The target is a Bacteroidota histidyl-tRNA synthetase, or possibly one domain of it: MKYQRLSKEQFEILAEEFSKFLAVHGIDKPEWERLQSNDGDRVDELLDEFSDIIWKGVLSKVNYLENLSEHFIYLFSKEENGLELIAVEAQVAGLDLRTSEGFMWLKKNYLDDRVIYRRATKAYSEDPYIDLFELIQKGAVITKGELYLWFKDWLDKN

The starting binder is a nanobody (VHH) of 126 residues: QVQLVESGGGLVQAGGSLRLSCAVSGRTSSIGSVGWFRQAPGKEREFVAGIRWSDDSTYVADSAKGRFTISRDNAKNSVYLQMDSLKPEDTALYYCAAEDESDRWDVPLPFIQDYWGQGTQVTVSS

Folding the sequences together gives this model.
């Protein structure tokens, strides 16, 4: 298995997709139930194969990731030669960027001297999908990149 | 796979010195960099100083520049933070952290570190 087996909750959400996957393998519901009772190794193989298909599909569409904490926003972009990161730190006591109020404060005050901007880069490993997967496992979420692109455009002009 | 154990924290008066130690074990050949971060009460972890494993180049945060020195002892697989001219605002829990060589970013930030120690407390009294 290349990535990670999906959780029970994720399989439940993807139940229709998993059923189609089993059907492609010639496995209907009675046969699946029989495998679950009699052939645990085959069950594990099917769960892992499906999980890798789902992860590969998700990772192939990722262009931007982000992570929010109380005082940091991490904004990632997949680029041709590596990953780029814009980190936004709000050095403001009592602020929580994960809240609507905290984020609205940042939108109004991004020029405040207490808002610190950093940029970083990373070369890809042998497999760029693994690089993205590891960030997601650390808590980054997939985005459309609107926040990254806004800060990038502003930082590039200044 | 990589384990980091900090030591050397304690109570010291302002203007004093401490030397923190980070023992590095496990798959040390995969390490790209090792650094020190600190977390004051009610604040996020912030970078203090780091050393690149490949060439021993060092990076020091502006708040620590001229006061703190990071160094490495290859024979002991240890990284040291010499802290001089300590101020009360240096009071924090100090963490050793590391990035794998394959996951090496050119700017050290907390979110992107791969391994963390448990931390050692530094308290600077006025």

The site on the target consists largely of strands, which carry the aromatic residues F72, Y74 and F76, the aliphatic residues L83, L85 and A87, and a stretch from R118 to K122. A neighboring helix contributes E134, L135 and K138. The nanobody meets this surface mainly through its CDR3 loop, while its framework residue E44 rests against target H71 and F72. Numbering runs sequentially along each chain and follows no antibody scheme.

All structures and changes in binding described here are predictions, not measurements. Each trial makes a mutation in the best design so far, called the reference, which at first is the starting nanobody.

Trial 1 makes the CDR3 mutation F111H. The original phenylalanine lies where strands and helix meet, against target N67, Y74, F76, K138 and A140. Relative to the reference, F111H is predicted to be severely detrimental to binding. The variant cannot be placed reliably on the target. Histidine keeps a flat ring but is smaller and more polar, which probably makes it a poor partner for target Y74 and F76.

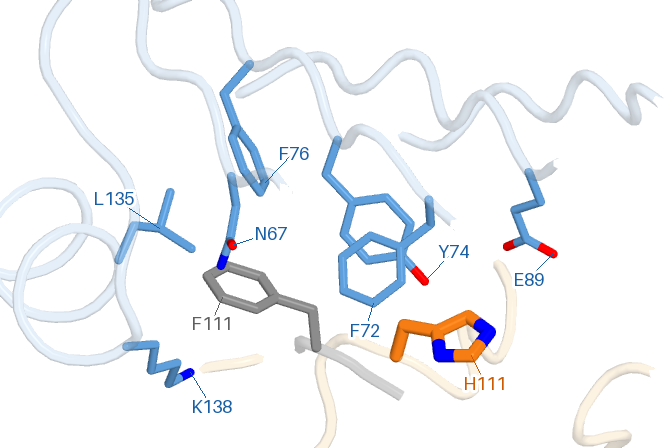
F111H is shown with the old side chain in gray, the new one in orange, and target residues, including N67, Y74, F76 and K138, in blue. These views use one predicted model apiece and draw its polar contacts as dashes; the text follows the consensus of the predictions, so the two can differ.

Trial 2 tests L109F, replacing a CDR3 leucine that rests on target Y74. The binder with L109F is predicted to underperform the reference. The new ring reaches target F72, L85, A87 and R118 as well as Y74, but binder I112 loses its contact with target F76. The larger side chain may gain its contacts at a neighbor's expense, and the leucine stays.

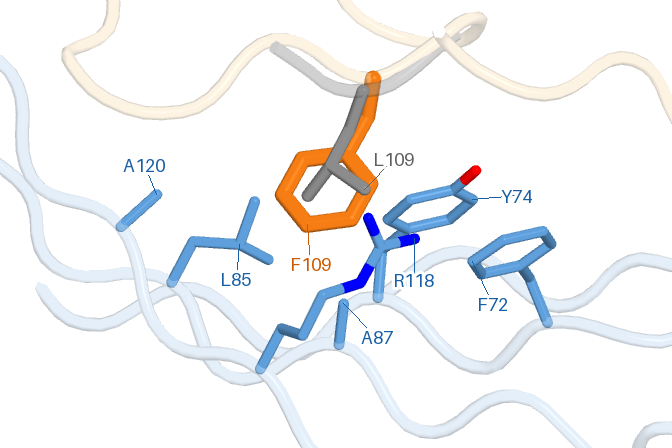
L109F is shown with target F72, Y74, L85, A87, R118 and A120.

Trial 3 reverses a charge in CDR3 with D100K. The aspartate has no consistent contact with the target. The D100K variant is expected to bind about as well as the reference, and it is not kept. The lysine forms a salt bridge with target E134, but the attraction may do no more than repay the cost of shedding water and restraining a flexible side chain.

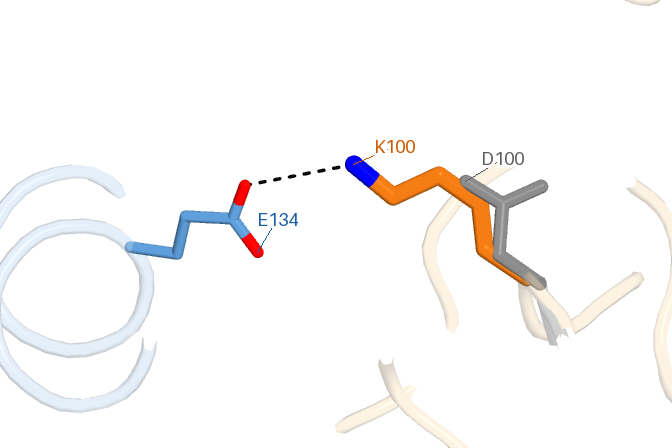
D100K is shown with target E134.

Trial 4 introduces R104I, at a CDR3 arginine that only grazes target T121 and K122. Set against the reference, the variant has superior predicted binding, and it becomes the new reference. Isoleucine grazes the same residues, so the contacts do not explain the gain. One possibility is that its β-branched side chain favors the loop's bound conformation.

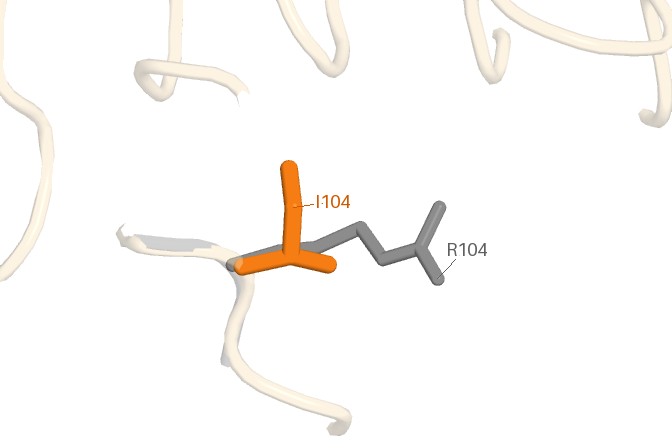
R104I is shown in close-up, with no target residue near enough to be drawn.

Trial 5 makes L109F in the design that now carries R104I. The leucine still rests on target Y74. In this model, L109F leaves the binder about as sticky toward the target as before, and the reference is unchanged. The ring makes the same contacts as in trial 2, this time without pulling binder I112 off target F76. Binder E44 trades its packing against target F72 for hydrogen bonds to target S69 and the backbone of E70. The cost of phenylalanine thus seems to depend on the rest of the loop, although in neither setting do its extra contacts bring a gain.

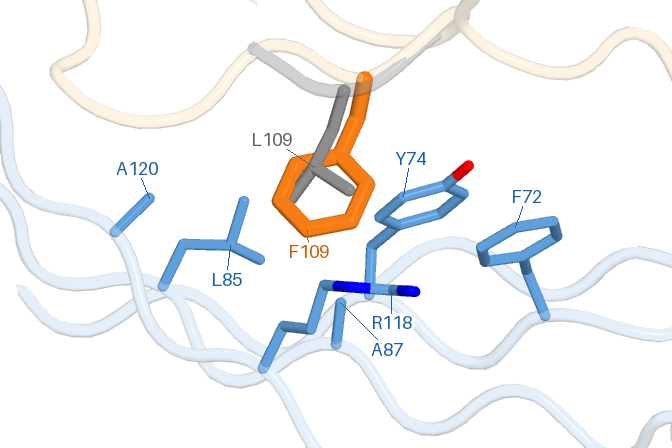
L109F is shown among target F72, Y74, L85, A87, R118 and A120.

Trial 6 tests F111E, removing the ring that touches target N67, Y74, F76, K138 and A140. The mutation is expected to be highly detrimental to binding compared with the reference. No dependable bound arrangement emerges. Although target K138 offers a positive charge nearby, it probably cannot compensate for the lost ring and for burying a carboxylate among aromatic residues.

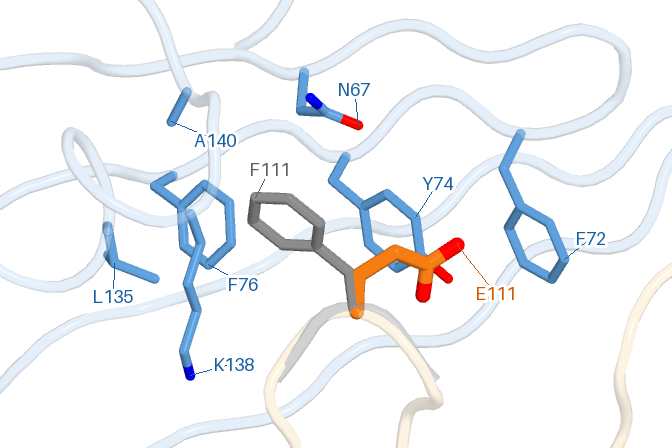
F111E is laid onto the earlier design's pose, with target residues including Y74, F76, L135 and K138.

Trial 7 makes the mutation W105E. This CDR3 tryptophan spreads across the target's strands, covering F76, L83, L85, A120, T121 and K122. The binder with W105E is predicted to fall far short of the reference, and its position on the target becomes uncertain. The likely reason is that a small, charged side chain cannot cover a broad and mostly nonpolar patch as an indole ring does.

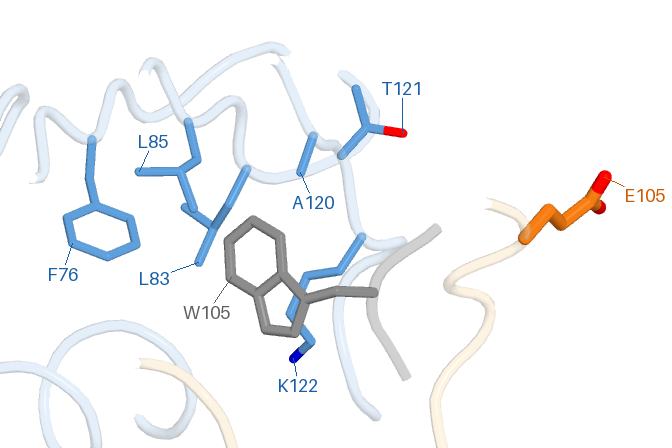
W105E is laid onto the earlier design's pose, with target F76, L83, L85, A120, T121 and K122.

Trial 8 introduces D103F. In the reference, this CDR3 aspartate lies against target K122 and forms salt bridges with both K122 and K138, though it is also close to the like charge of target E134. The D103F variant is predicted to bind far worse, and it yields no trustworthy model of the complex. Pairing with the lysines appears to be worth much more than relief from any repulsion by E134, and the bulky ring may also fit poorly.

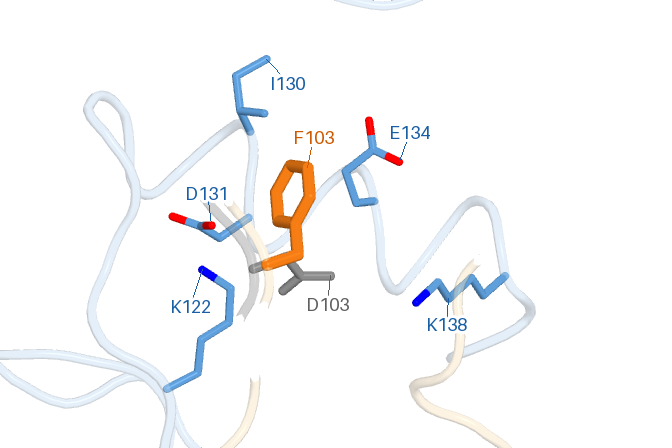
D103F is shown with target K122, I130, D131, E134 and K138.

Trial 9 tests V107W, enlarging a CDR3 valine that sits on target A120. When the variant is compared with the reference, its computed binding is greatly inferior. The tryptophan lies against target R118 instead of A120, and binder D103 loses its salt bridge with target K122, while binder E44 gains contacts with target S69 and E70. The indole is probably too large for the valine's place and disturbs the seating of the loop.

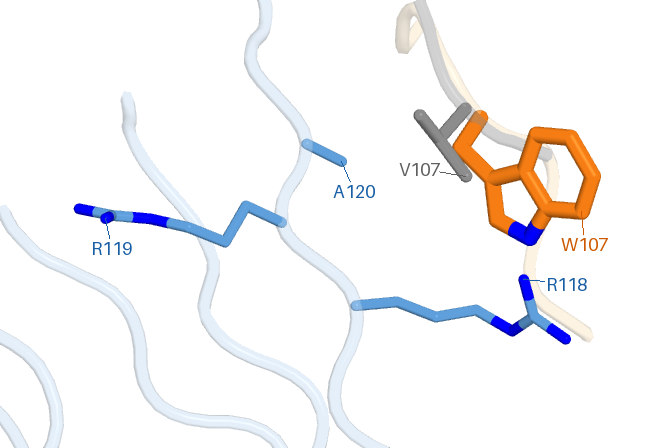
V107W is shown with target R118, R119 and A120.

Trial 10 exchanges one isomer for another with I112L. The CDR3 isoleucine touches target F76, and its backbone forms a hydrogen bond with target K138. In the prediction, I112L renders the binder stickier toward the target, and it joins R104I in the reference. Leucine keeps both interactions and also reaches target L85, although binder F111 loses contact with target A140. Moving the branch one carbon outward seems to fit this nonpolar surface better.

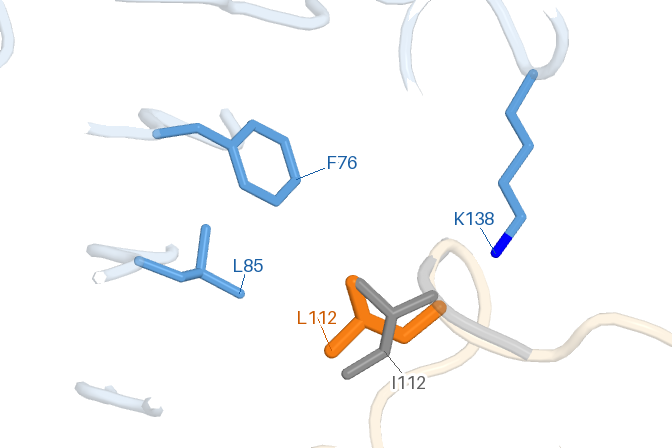
I112L is shown with target F76, L85 and K138.

Trial 11 makes the mutation L109V, shortening the leucine that rests on target Y74. Relative to the reference, L109V is predicted to be very harmful to binding. Valine still touches Y74, but binder L112 loses target L85, and binder E44 loses its hydrogen bond to target H71. Together with the phenylalanine trials, this suggests that the size and shape of residue 109 influence how other parts of the binder settle.

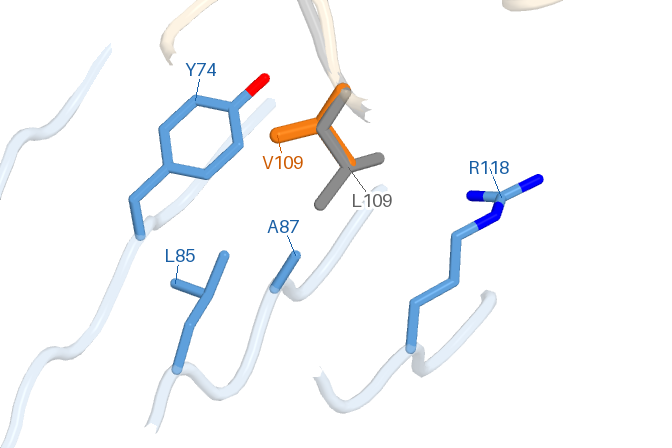
L109V is shown with target Y74, L85, A87 and R118.

Trial 12 introduces L112Q. The leucine lies against target F76 and L85 and makes a backbone hydrogen bond to target K138. The binder with L112Q is expected to underperform the reference by a wide margin. Glutamine only brushes L85 and K138, and the hydrogen bond is gone. Binder F111 also shifts its contacts, gaining target L85 but losing N67 and K138. A polar amide probably cannot hold this part of the loop against a nonpolar surface as isoleucine and leucine do.

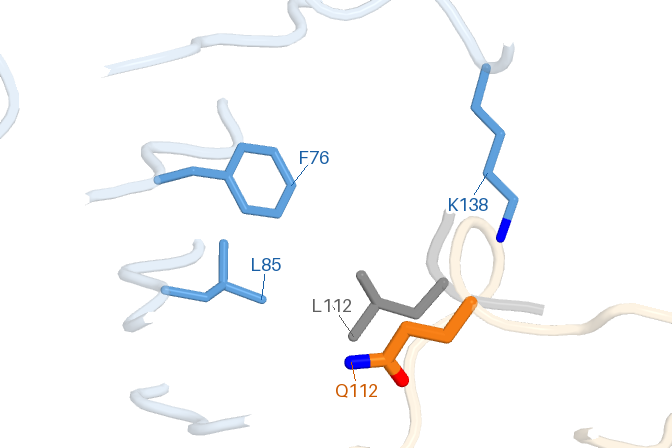
L112Q is shown with target F76, L85 and K138.

Trial 13 tests D106T. This CDR3 aspartate touches target A120 and T121. It pairs backbone to backbone with T121 and makes further hydrogen bonds to that residue's backbone and side chain. The D106T variant is predicted to bind the target better, and the mutation is carried forward with R104I and I112L. Threonine keeps the packing against T121 and the bonds to its backbone but gives up the other contacts, while binder F111 regains target A120's distant neighbor in the site, A140. Threonine favors extended backbone conformations and is cheaper to desolvate than aspartate, and either property could help it pair with a strand.

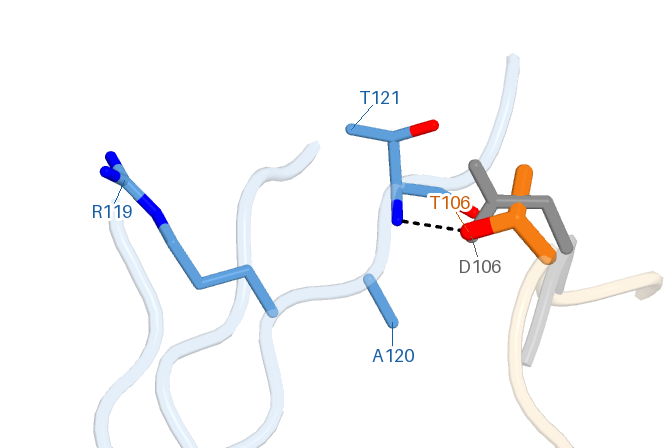
D106T is shown with target R119, A120 and T121.

Trial 14 makes the mutation I104F, at the isoleucine that skims target T121 and K122. Set against the reference, the variant shows far inferior predicted binding. The ring likewise makes only glancing contact. Binder W105 gains target L135, but binder D103 loses its salt bridge to target K122, and binder F111 loses target A140. Since arginine, isoleucine and phenylalanine all scarcely meet the target, this position probably acts through the shape of the loop, and hydrophobicity alone seems insufficient.

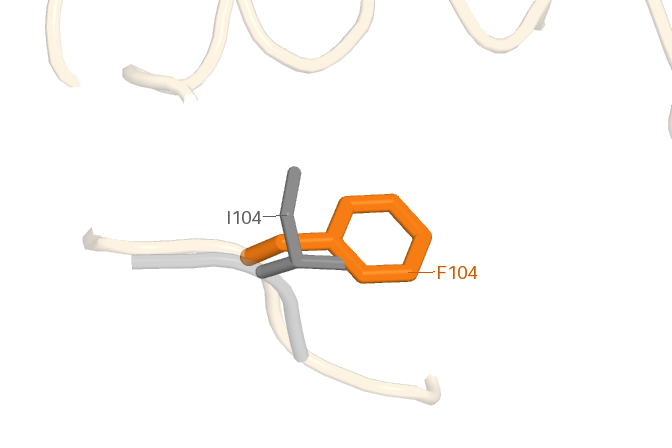
I104F is shown in close-up, with no target residue near enough to be drawn.

Trial 15 introduces T106Y, replacing the threonine that lies against target T121 and bonds to its backbone. As modelled, T106Y makes the binder much less sticky toward the target. Tyrosine finds no lasting contact, and binder S102 loses its backbone hydrogen bond to target K122. New hydrogen bonds from binder E44 to target S69 and H71, and a contact between binder L109 and target R118, do not compensate. The large ring probably prevents the close approach to the strand that aspartate and threonine allow.

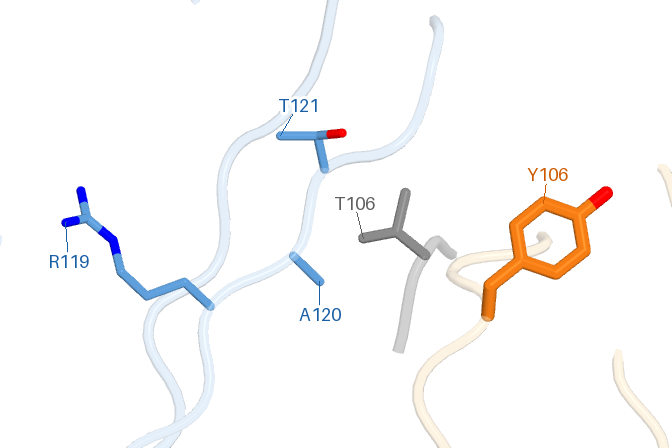
T106Y is shown with target R119, A120 and T121.

Trial 16 tests F111V. In the current reference, the phenylalanine touches target N67, Y74, F76, K138 and A140 and makes a backbone hydrogen bond to Y74. F111V is predicted to be strongly detrimental to binding. Valine retains only the packing against Y74, while binder L109 loses that same tyrosine and binder D103 loses its salt bridge to target K122. Taken with the histidine and glutamate variants, this suggests that the position needs both nonpolar character and the reach of a phenyl ring.

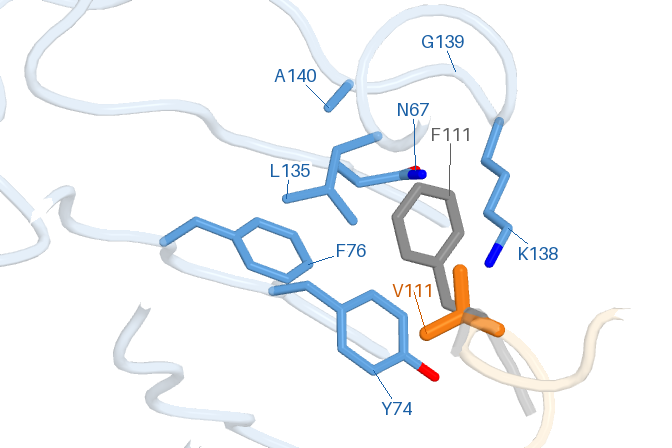
F111V is shown with target residues including N67, Y74, F76, K138 and A140.

The best design overall carries R104I, D106T and I112L, and it is predicted to bind far better than the starting nanobody, with a confidently modelled interface.

Its sequence is: QVQLVESGGGLVQAGGSLRLSCAVSGRTSSIGSVGWFRQAPGKEREFVAGIRWSDDSTYVADSAKGRFTISRDNAKNSVYLQMDSLKPEDTALYYCAAEDESDIWTVPLPFLQDYWGQGTQVTVSS

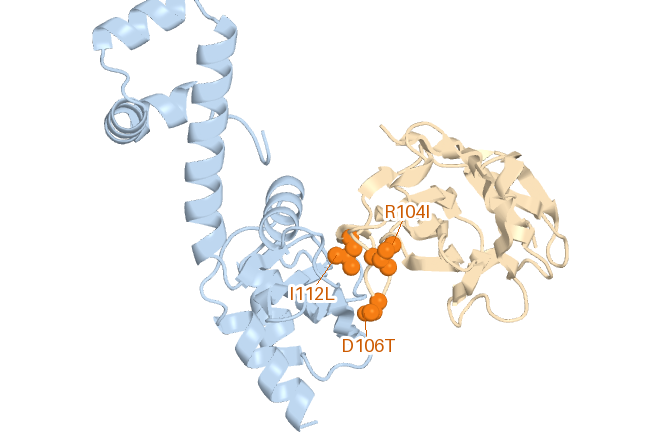
The final complex is shown with the target in pale blue, the binder in pale orange, and the side chains changed by R104I, D106T and I112L as orange spheres.

Against this target, the predictions favor a CDR3 that lays large aromatic side chains on the nonpolar face of the strands: binder W105 over target F76, L83 and L85, and binder F111 against target Y74 and F76. Around these they favor aliphatic residues of particular shape, namely valine at binder position 107 and leucine at 109 and 112. The preferred polar contacts come from an aspartate at binder position 103, paired with target K122 and K138, and a threonine at 106, bonded to the backbone of target T121. Isoleucine is the best residue tried at binder position 104, although it hardly meets the target.

The predictions weigh against smaller or polar replacements for the binder's aromatic anchors, against a polar residue at 112, against shortening 109, and against bulky rings at 103, 104, 106 and 107. An added salt bridge or a wider set of contacts does not by itself improve predicted binding. What the models reward are modestly sized side chains that refine the loop's fit while its anchors, charge pairs and backbone hydrogen bonds stay in place.